# Mutations in an antibody Fv directed at a Streptomyces carrier domain

The most distinctive residue of the site was a serine set between an aspartate and a leucine, the position at which carrier domains typically bear their phosphopantetheine arm. It belonged to the target, a carrier domain-containing protein from Streptomyces, and lay on a largely helical surface rich in aliphatic and acidic side chains.

Target sequence: MYETIKVFFAGQLAIPEEELTPDAHLTDIGIDSLALVELALVLEADYGIPVDDDGLKAARTLSELAAVAQKLTARQPVEAATAGINAG

Starting Fv: VH: QVQLVQSGAEVKKPGSSVKVSCKASGGSFKYHTVSWVRQAPGQGLEWMGGIIPFVDITNYAQKFQGRVTITADESTSTAYMELSSLRSEDTAVYYCARLGFFRRRGGPNYTYALDIWGQGTTVTVSS VL: QSALTQPASVSASPGQSITISCTGTSSNIGAYDAVSWYQQHPGKAPKLLIFDVSERLSGVSHRFSGSKSGNTASLTISGLQAEDEADYYCASLADRISLVFGTGTKVTVL

All structures and changes in binding were predicted by computation, and none was confirmed experimentally. Antibody residues are marked HC (heavy chain) or LC (light chain) and numbered sequentially along each chain; unmarked residues belong to the target. Each variant was compared with its parent, the best design up to that point.

## HC Y31W and HC R103K

In CDR-H1, HC Tyr31 lay against the target's Val37, Ala40, Leu41, Glu44 and Val51 and hydrogen-bonded to the Val51 backbone. In CDR-H3, HC Arg103 formed a salt bridge with Asp46. With both mutations, the complex was predicted to form about as readily as before, and the parent was retained.

The tryptophan kept most of the tyrosine's contacts and added a hydrogen bond to Glu44, whereas the lysine only grazed Asp46. A gain may have offset a loss, or both mutations may have mattered little.

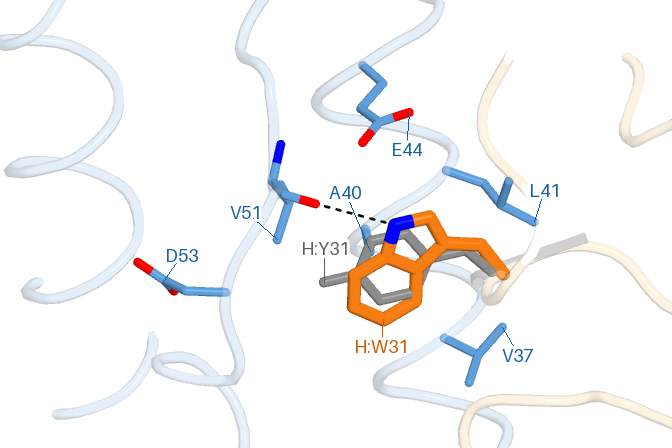
HC Y31W near Val37, Leu41, Glu44 and Val51, with the old side chain in gray, the new one in orange and target residues in blue. Each close-up shows one of several predicted models, with close polar atoms joined by dashes; the text counts only contacts that most of the models share.

## HC Y110N

HC Tyr110, in CDR-H3, rested against Phe8, Val42 and Asp46, hydrogen-bonding to Asp46 and, through its backbone, to Gln12. The predicted effect of HC Y110N was to lower affinity sharply, and the mutation was discarded.

The variant could not be placed reliably on the target, so its contacts were unknown. Asparagine was probably too short and polar to cover the hydrophobic surface while reaching Asp46.

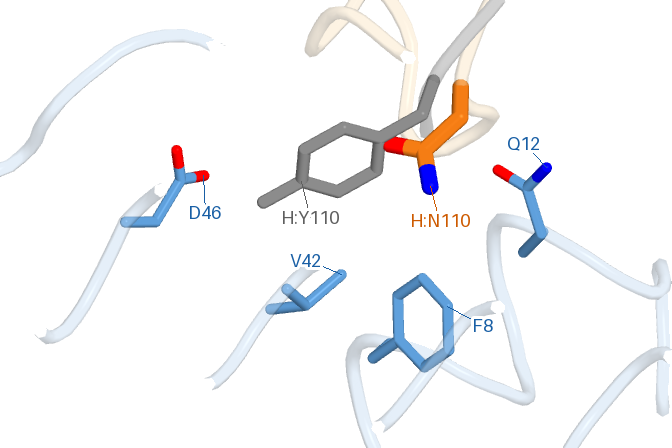
HC Y110N laid onto the parent's pose, beside Phe8, Gln12, Val42 and Asp46.

## HC S28I and HC Y110N

This variant paired the same replacement of HC Tyr110 with a mutation of HC Ser28, a CDR-H1 residue in marginal contact with Glu44. The predicted outcome was a large loss of affinity, and the parent stood.

Again no dependable binding geometry emerged. HC Y110N alone was sufficient to account for the result; the isoleucine offered no rescue, and its own effect could not be judged.

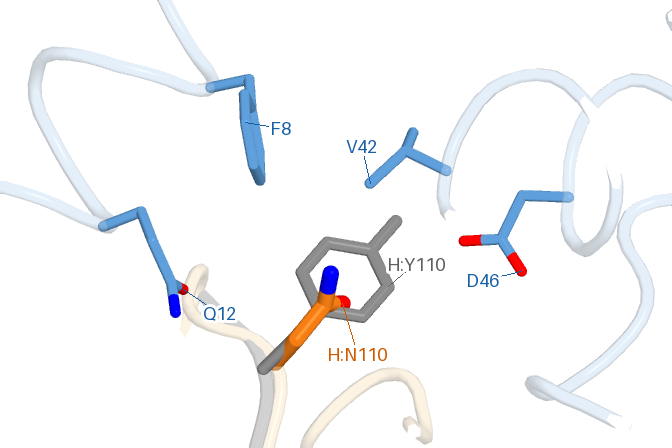
HC Y110N from the double variant, superimposed on the parent's pose near Phe8, Gln12, Val42 and Asp46.

## HC F101W

HC Phe101, in CDR-H3, leaned on Glu38 and Leu41, a helical turn apart. The HC F101W variant was expected to bind more weakly than the parent and was set aside.

The tryptophan touched the same residues, but HC Tyr31 lost its contact with Glu44. Since both binder positions met Leu41, the larger ring may have disturbed its neighbor without finding new partners.

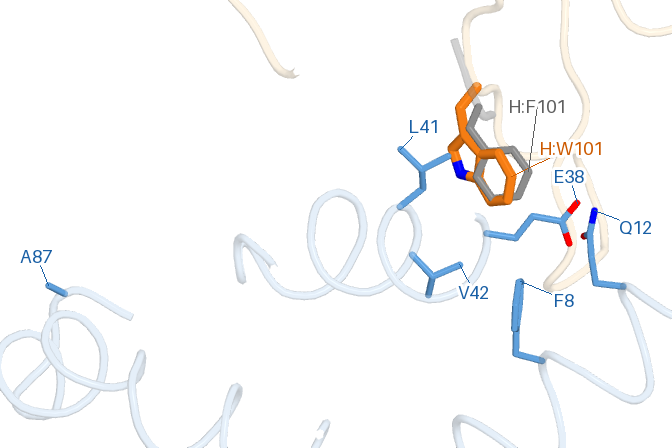
HC F101W among Phe8, Gln12, Glu38, Leu41 and Val42.

## LC L57P

LC Leu57, in CDR-L2, had no persistent contact with the target. According to the prediction, the LC L57P variant bound much as the parent did, and it was not adopted.

The proline also stayed clear of the target, so any restriction it placed on the backbone apparently did not reach the interface.

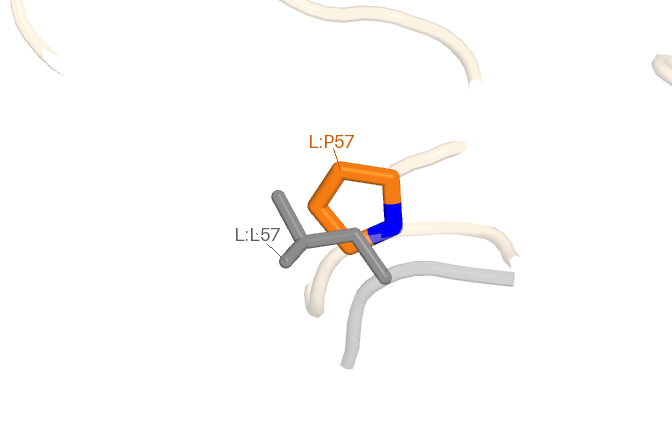
LC L57P, with no target residue close enough to be drawn.

## HC Y31F

This mutation removed the hydroxyl of HC Tyr31, the residue that covered the patch around Ala40 and Leu41 and hydrogen-bonded to the Val51 backbone. With phenylalanine there, the complex was predicted to form more readily, and the variant became the parent.

The ring still met Val37, Ala40, Leu41, Glu44 and Val51, although the hydrogen bond was gone. Burying a polar group means stripping water from it, and in this mostly apolar patch the bond may not have repaid that cost. Tryptophan, also a hydrogen-bond donor, had brought no evident gain, though it was tested only alongside another mutation.

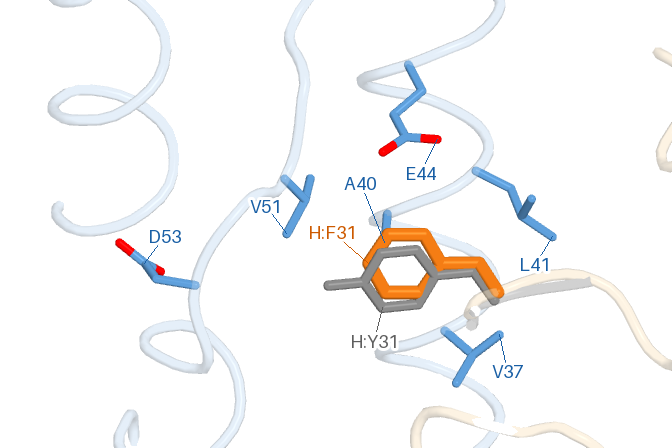
HC Y31F beside Val37, Ala40, Leu41, Glu44 and Val51.

## HC V34S and HC I52V

HC Val34, in CDR-H1, made no lasting target contact, while HC Ile52, in CDR-H2, touched Val37. Together the mutations raised the predicted affinity, and both were carried forward.

HC Ser34 remained out of contact, but the smaller HC Val52 reached the target's Leu34 as well as Val37, and HC Phe54 gained a contact with Val37. Trimming these side chains may have let CDR-H2 settle closer to the helix. Neither mutation was tested alone, so the credit belonged to the pair.

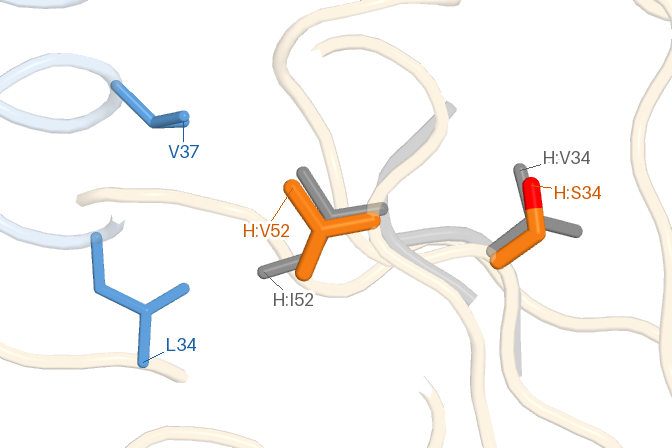
HC I52V and HC V34S, with the target's Leu34 and Val37.

## LC R96Q

In this parent, LC Arg96 of CDR-L3 formed salt bridges with Asp32 and Glu38 and lay against Leu34. The computed outcome for LC R96Q was essentially no change in affinity, and the arginine was kept.

Glutamine preserved the Leu34 contact and hydrogen-bonded to Glu38. A long, neutral polar side chain thus appeared sufficient, perhaps because the salt bridges yielded little once desolvation was paid for.

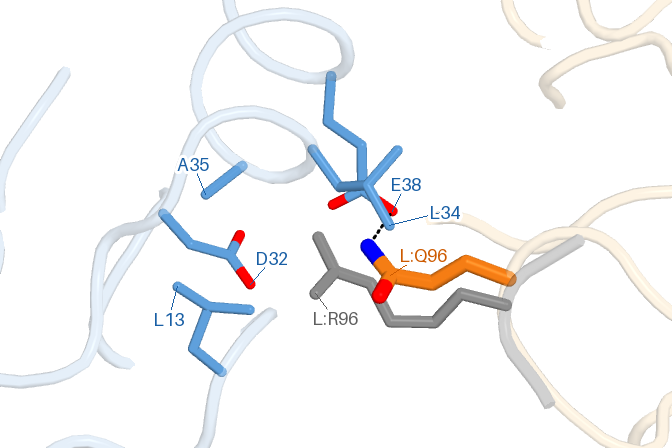
LC R96Q near Asp32, Leu34 and Glu38.

## HC F101T and LC R96V

Small, branched residues replaced HC Phe101, which covered Glu38 and Leu41, and LC Arg96, which engaged Asp32, Leu34 and Glu38. The variant was expected to show far weaker binding than the parent and was rejected.

Its placement was too uncertain for contacts to be assigned. Shortening both side chains plausibly left the helix around Glu38 poorly covered, but the loss could not be apportioned between them.

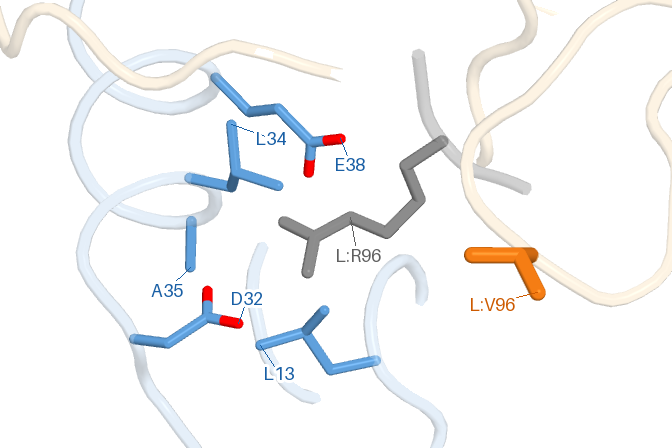
LC R96V overlaid on the parent's pose, near Asp32, Leu34 and Glu38.

## HC G106D

HC Gly106 lay in CDR-H3 without stably touching the target. In the prediction, the HC G106D variant bound about as well as the parent, which remained in place.

The aspartate found no partner either. This part of the loop seemed to tolerate a side chain and a negative charge despite the acidic target.

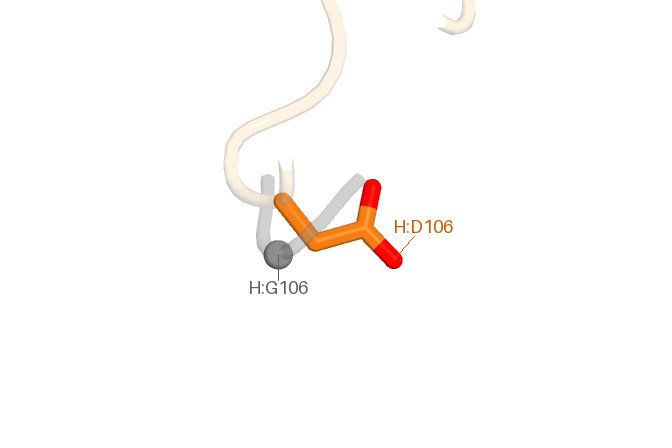
HC G106D, with no target residue within drawing distance.

## HC Y110Q

HC Tyr110 still lay across Phe8, Val42 and Asp46, with its hydrogen bonds to Gln12 and Asp46 intact. When it became glutamine, the complex was predicted to form far less readily, and the mutation was dropped.

No trustworthy model of the bound state resulted. A longer amide served no better than asparagine, which suggested that hydrogen-bonding capacity could not substitute for the ring.

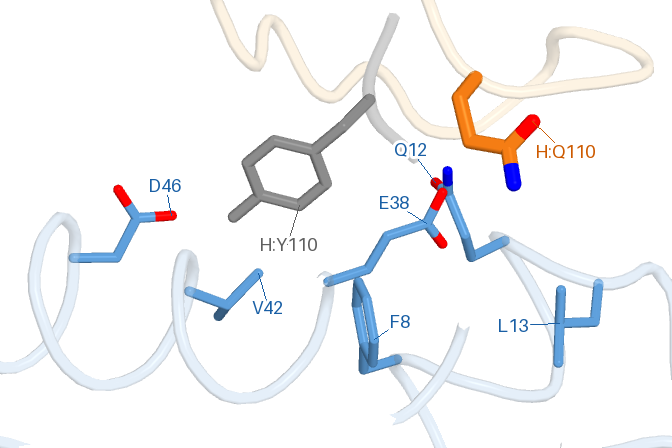
HC Y110Q placed on the parent's pose, among Phe8, Gln12, Val42 and Asp46.

## HC V55I and HC Y110L

HC Val55, in CDR-H2, touched Ser33 and Val37, while HC Tyr110 spanned Phe8, Val42 and Asp46. Mutating both lowered the modelled affinity greatly, and neither change was kept.

The leucine met Phe8, Gln12, Glu38 and Val42 and retained the backbone hydrogen bond, but lost Asp46, which instead gained a salt bridge with HC Arg103. HC Ile55 added Leu34 to its contacts, while HC Val52 lost Leu34 and HC Phe54 lost Val37 and Asp54. The earlier variants made removal of the tyrosine the likelier cause, although crowding in CDR-H2 may have contributed.

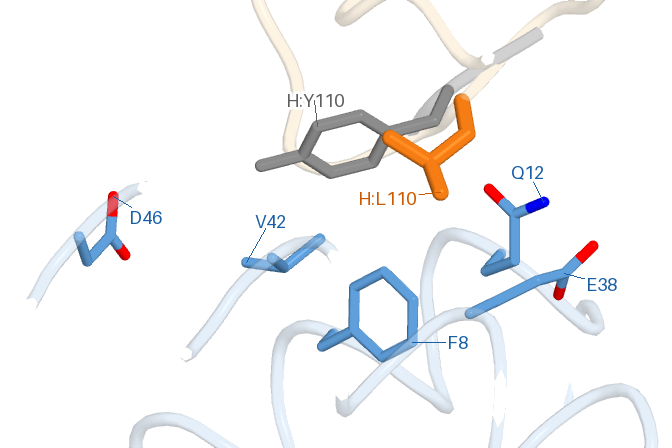
HC Y110L with Phe8, Gln12, Glu38, Val42 and Asp46.

## HC F54L

HC Phe54, in CDR-H2, contacted Val37, Asp54 and Lys57, and its backbone hydrogen-bonded to Lys57. The predicted outcome of HC F54L was a loss of affinity, so the phenylalanine stayed.

Leucine kept Val37, Lys57 and the hydrogen bond but exchanged Asp54 for Asp53. HC Lys30 gave up its bond to the Val51 backbone for a salt bridge with Asp53, HC Glu74 came near that same negative charge, and HC Val52 lost Leu34. The flat ring may have held this edge of the interface in a more favorable arrangement.

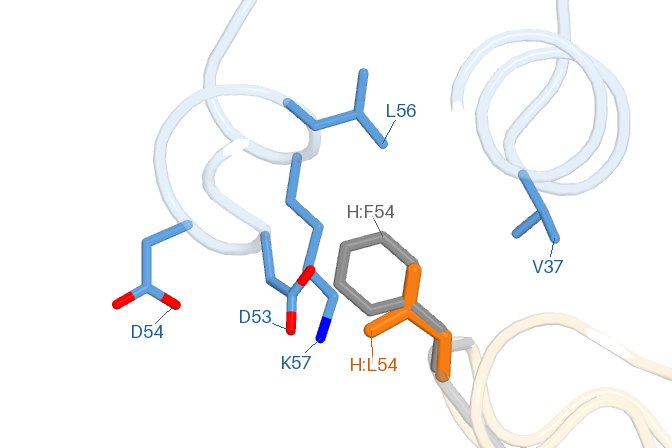
HC F54L near Val37, Asp53, Asp54 and Lys57.

## HC G106D and LC A94L

Neither HC Gly106 nor LC Ala94, in CDR-L3, was in sustained contact with the target. The double variant was expected to bind more strongly than the parent and replaced it.

Neither new residue engaged the target, so the contacts did not explain the gain. Because HC G106D alone had been neutral in the same parent, LC A94L was implicated, by itself or in combination, possibly through support of the neighboring loops.

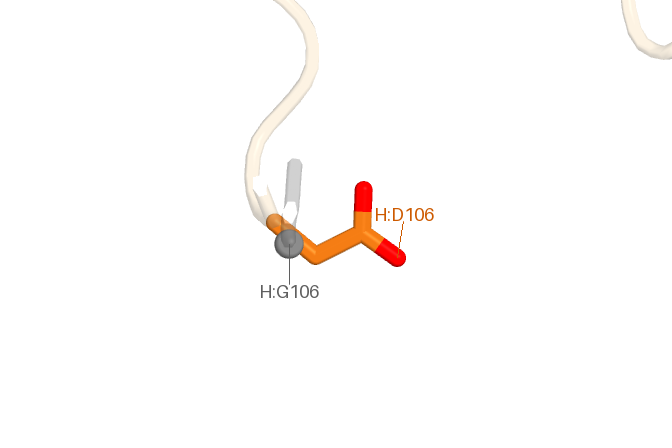
HC G106D in the double variant, with no target residue near enough to appear.

## HC P108G and LC N28D

HC Pro108, in CDR-H3, only brushed Gly11, and LC Asn28, in CDR-L1, had no regular target partner. According to the prediction, this variant bound no differently from the parent to any clear degree, and it was not retained.

The glycine remained at the margin of Gly11 and the aspartate stayed out of contact, consistent with a peripheral role for both positions.

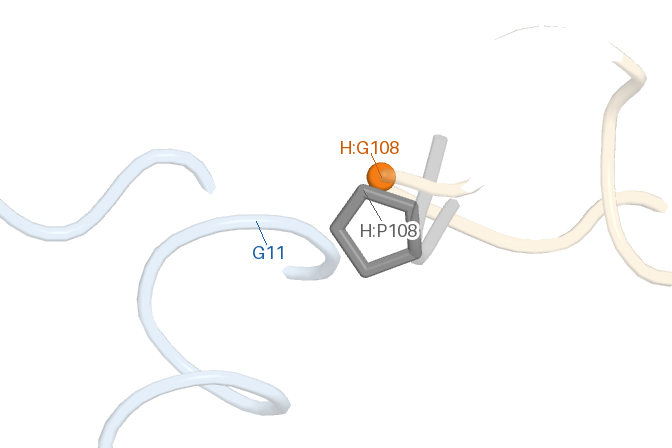
HC P108G beside Gly11.

## The resulting design and the preferences of the site

The best design carried HC Y31F, HC V34S, HC I52V, HC G106D and LC A94L. It was predicted to bind far better than the starting Fv, and its interface was modelled with confidence.

Final Fv: VH: QVQLVQSGAEVKKPGSSVKVSCKASGGSFKFHTSSWVRQAPGQGLEWMGGIVPFVDITNYAQKFQGRVTITADESTSTAYMELSSLRSEDTAVYYCARLGFFRRRDGPNYTYALDIWGQGTTVTVSS VL: QSALTQPASVSASPGQSITISCTGTSSNIGAYDAVSWYQQHPGKAPKLLIFDVSERLSGVSHRFSGSKSGNTASLTISGLQAEDEADYYCASLLDRISLVFGTGTKVTVL

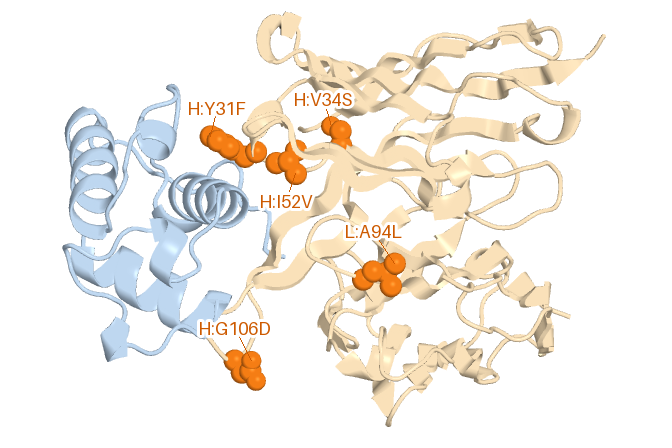
The whole final complex, with the target in pale blue, the binder in pale orange and side chains that differ from the start as orange spheres.

The predictions favored a binder that covered the target's hydrophobic helical surface with well-fitted aromatic rings. HC position 110 called for tyrosine, which combined contact with Phe8 and Val42 with a hydrogen bond to Asp46. Phenylalanine was preferred at HC 31 over the patch from Val37 to Val51, at HC 54 against Val37 and Lys57, and at HC 101 against Glu38 and Leu41. Compact valines at HC 52 and HC 55 suited the stretch from Ser33 to Val37, the former tested only together with HC Ser34.

Around these positions, HC Tyr112 hydrogen-bonded to Glu38, and HC Ile57 and LC Ile97 covered Leu34, though none was varied. Positive charge seemed less important than the acidic surface might suggest, since LC 96 accepted glutamine as well as arginine, and the gain accompanying LC A94L indicated that positions outside direct contact could matter. The predictions weighed against replacing HC Tyr110, removing the ring at HC 54, enlarging the ring at HC 101, or shortening HC 101 and LC 96 together.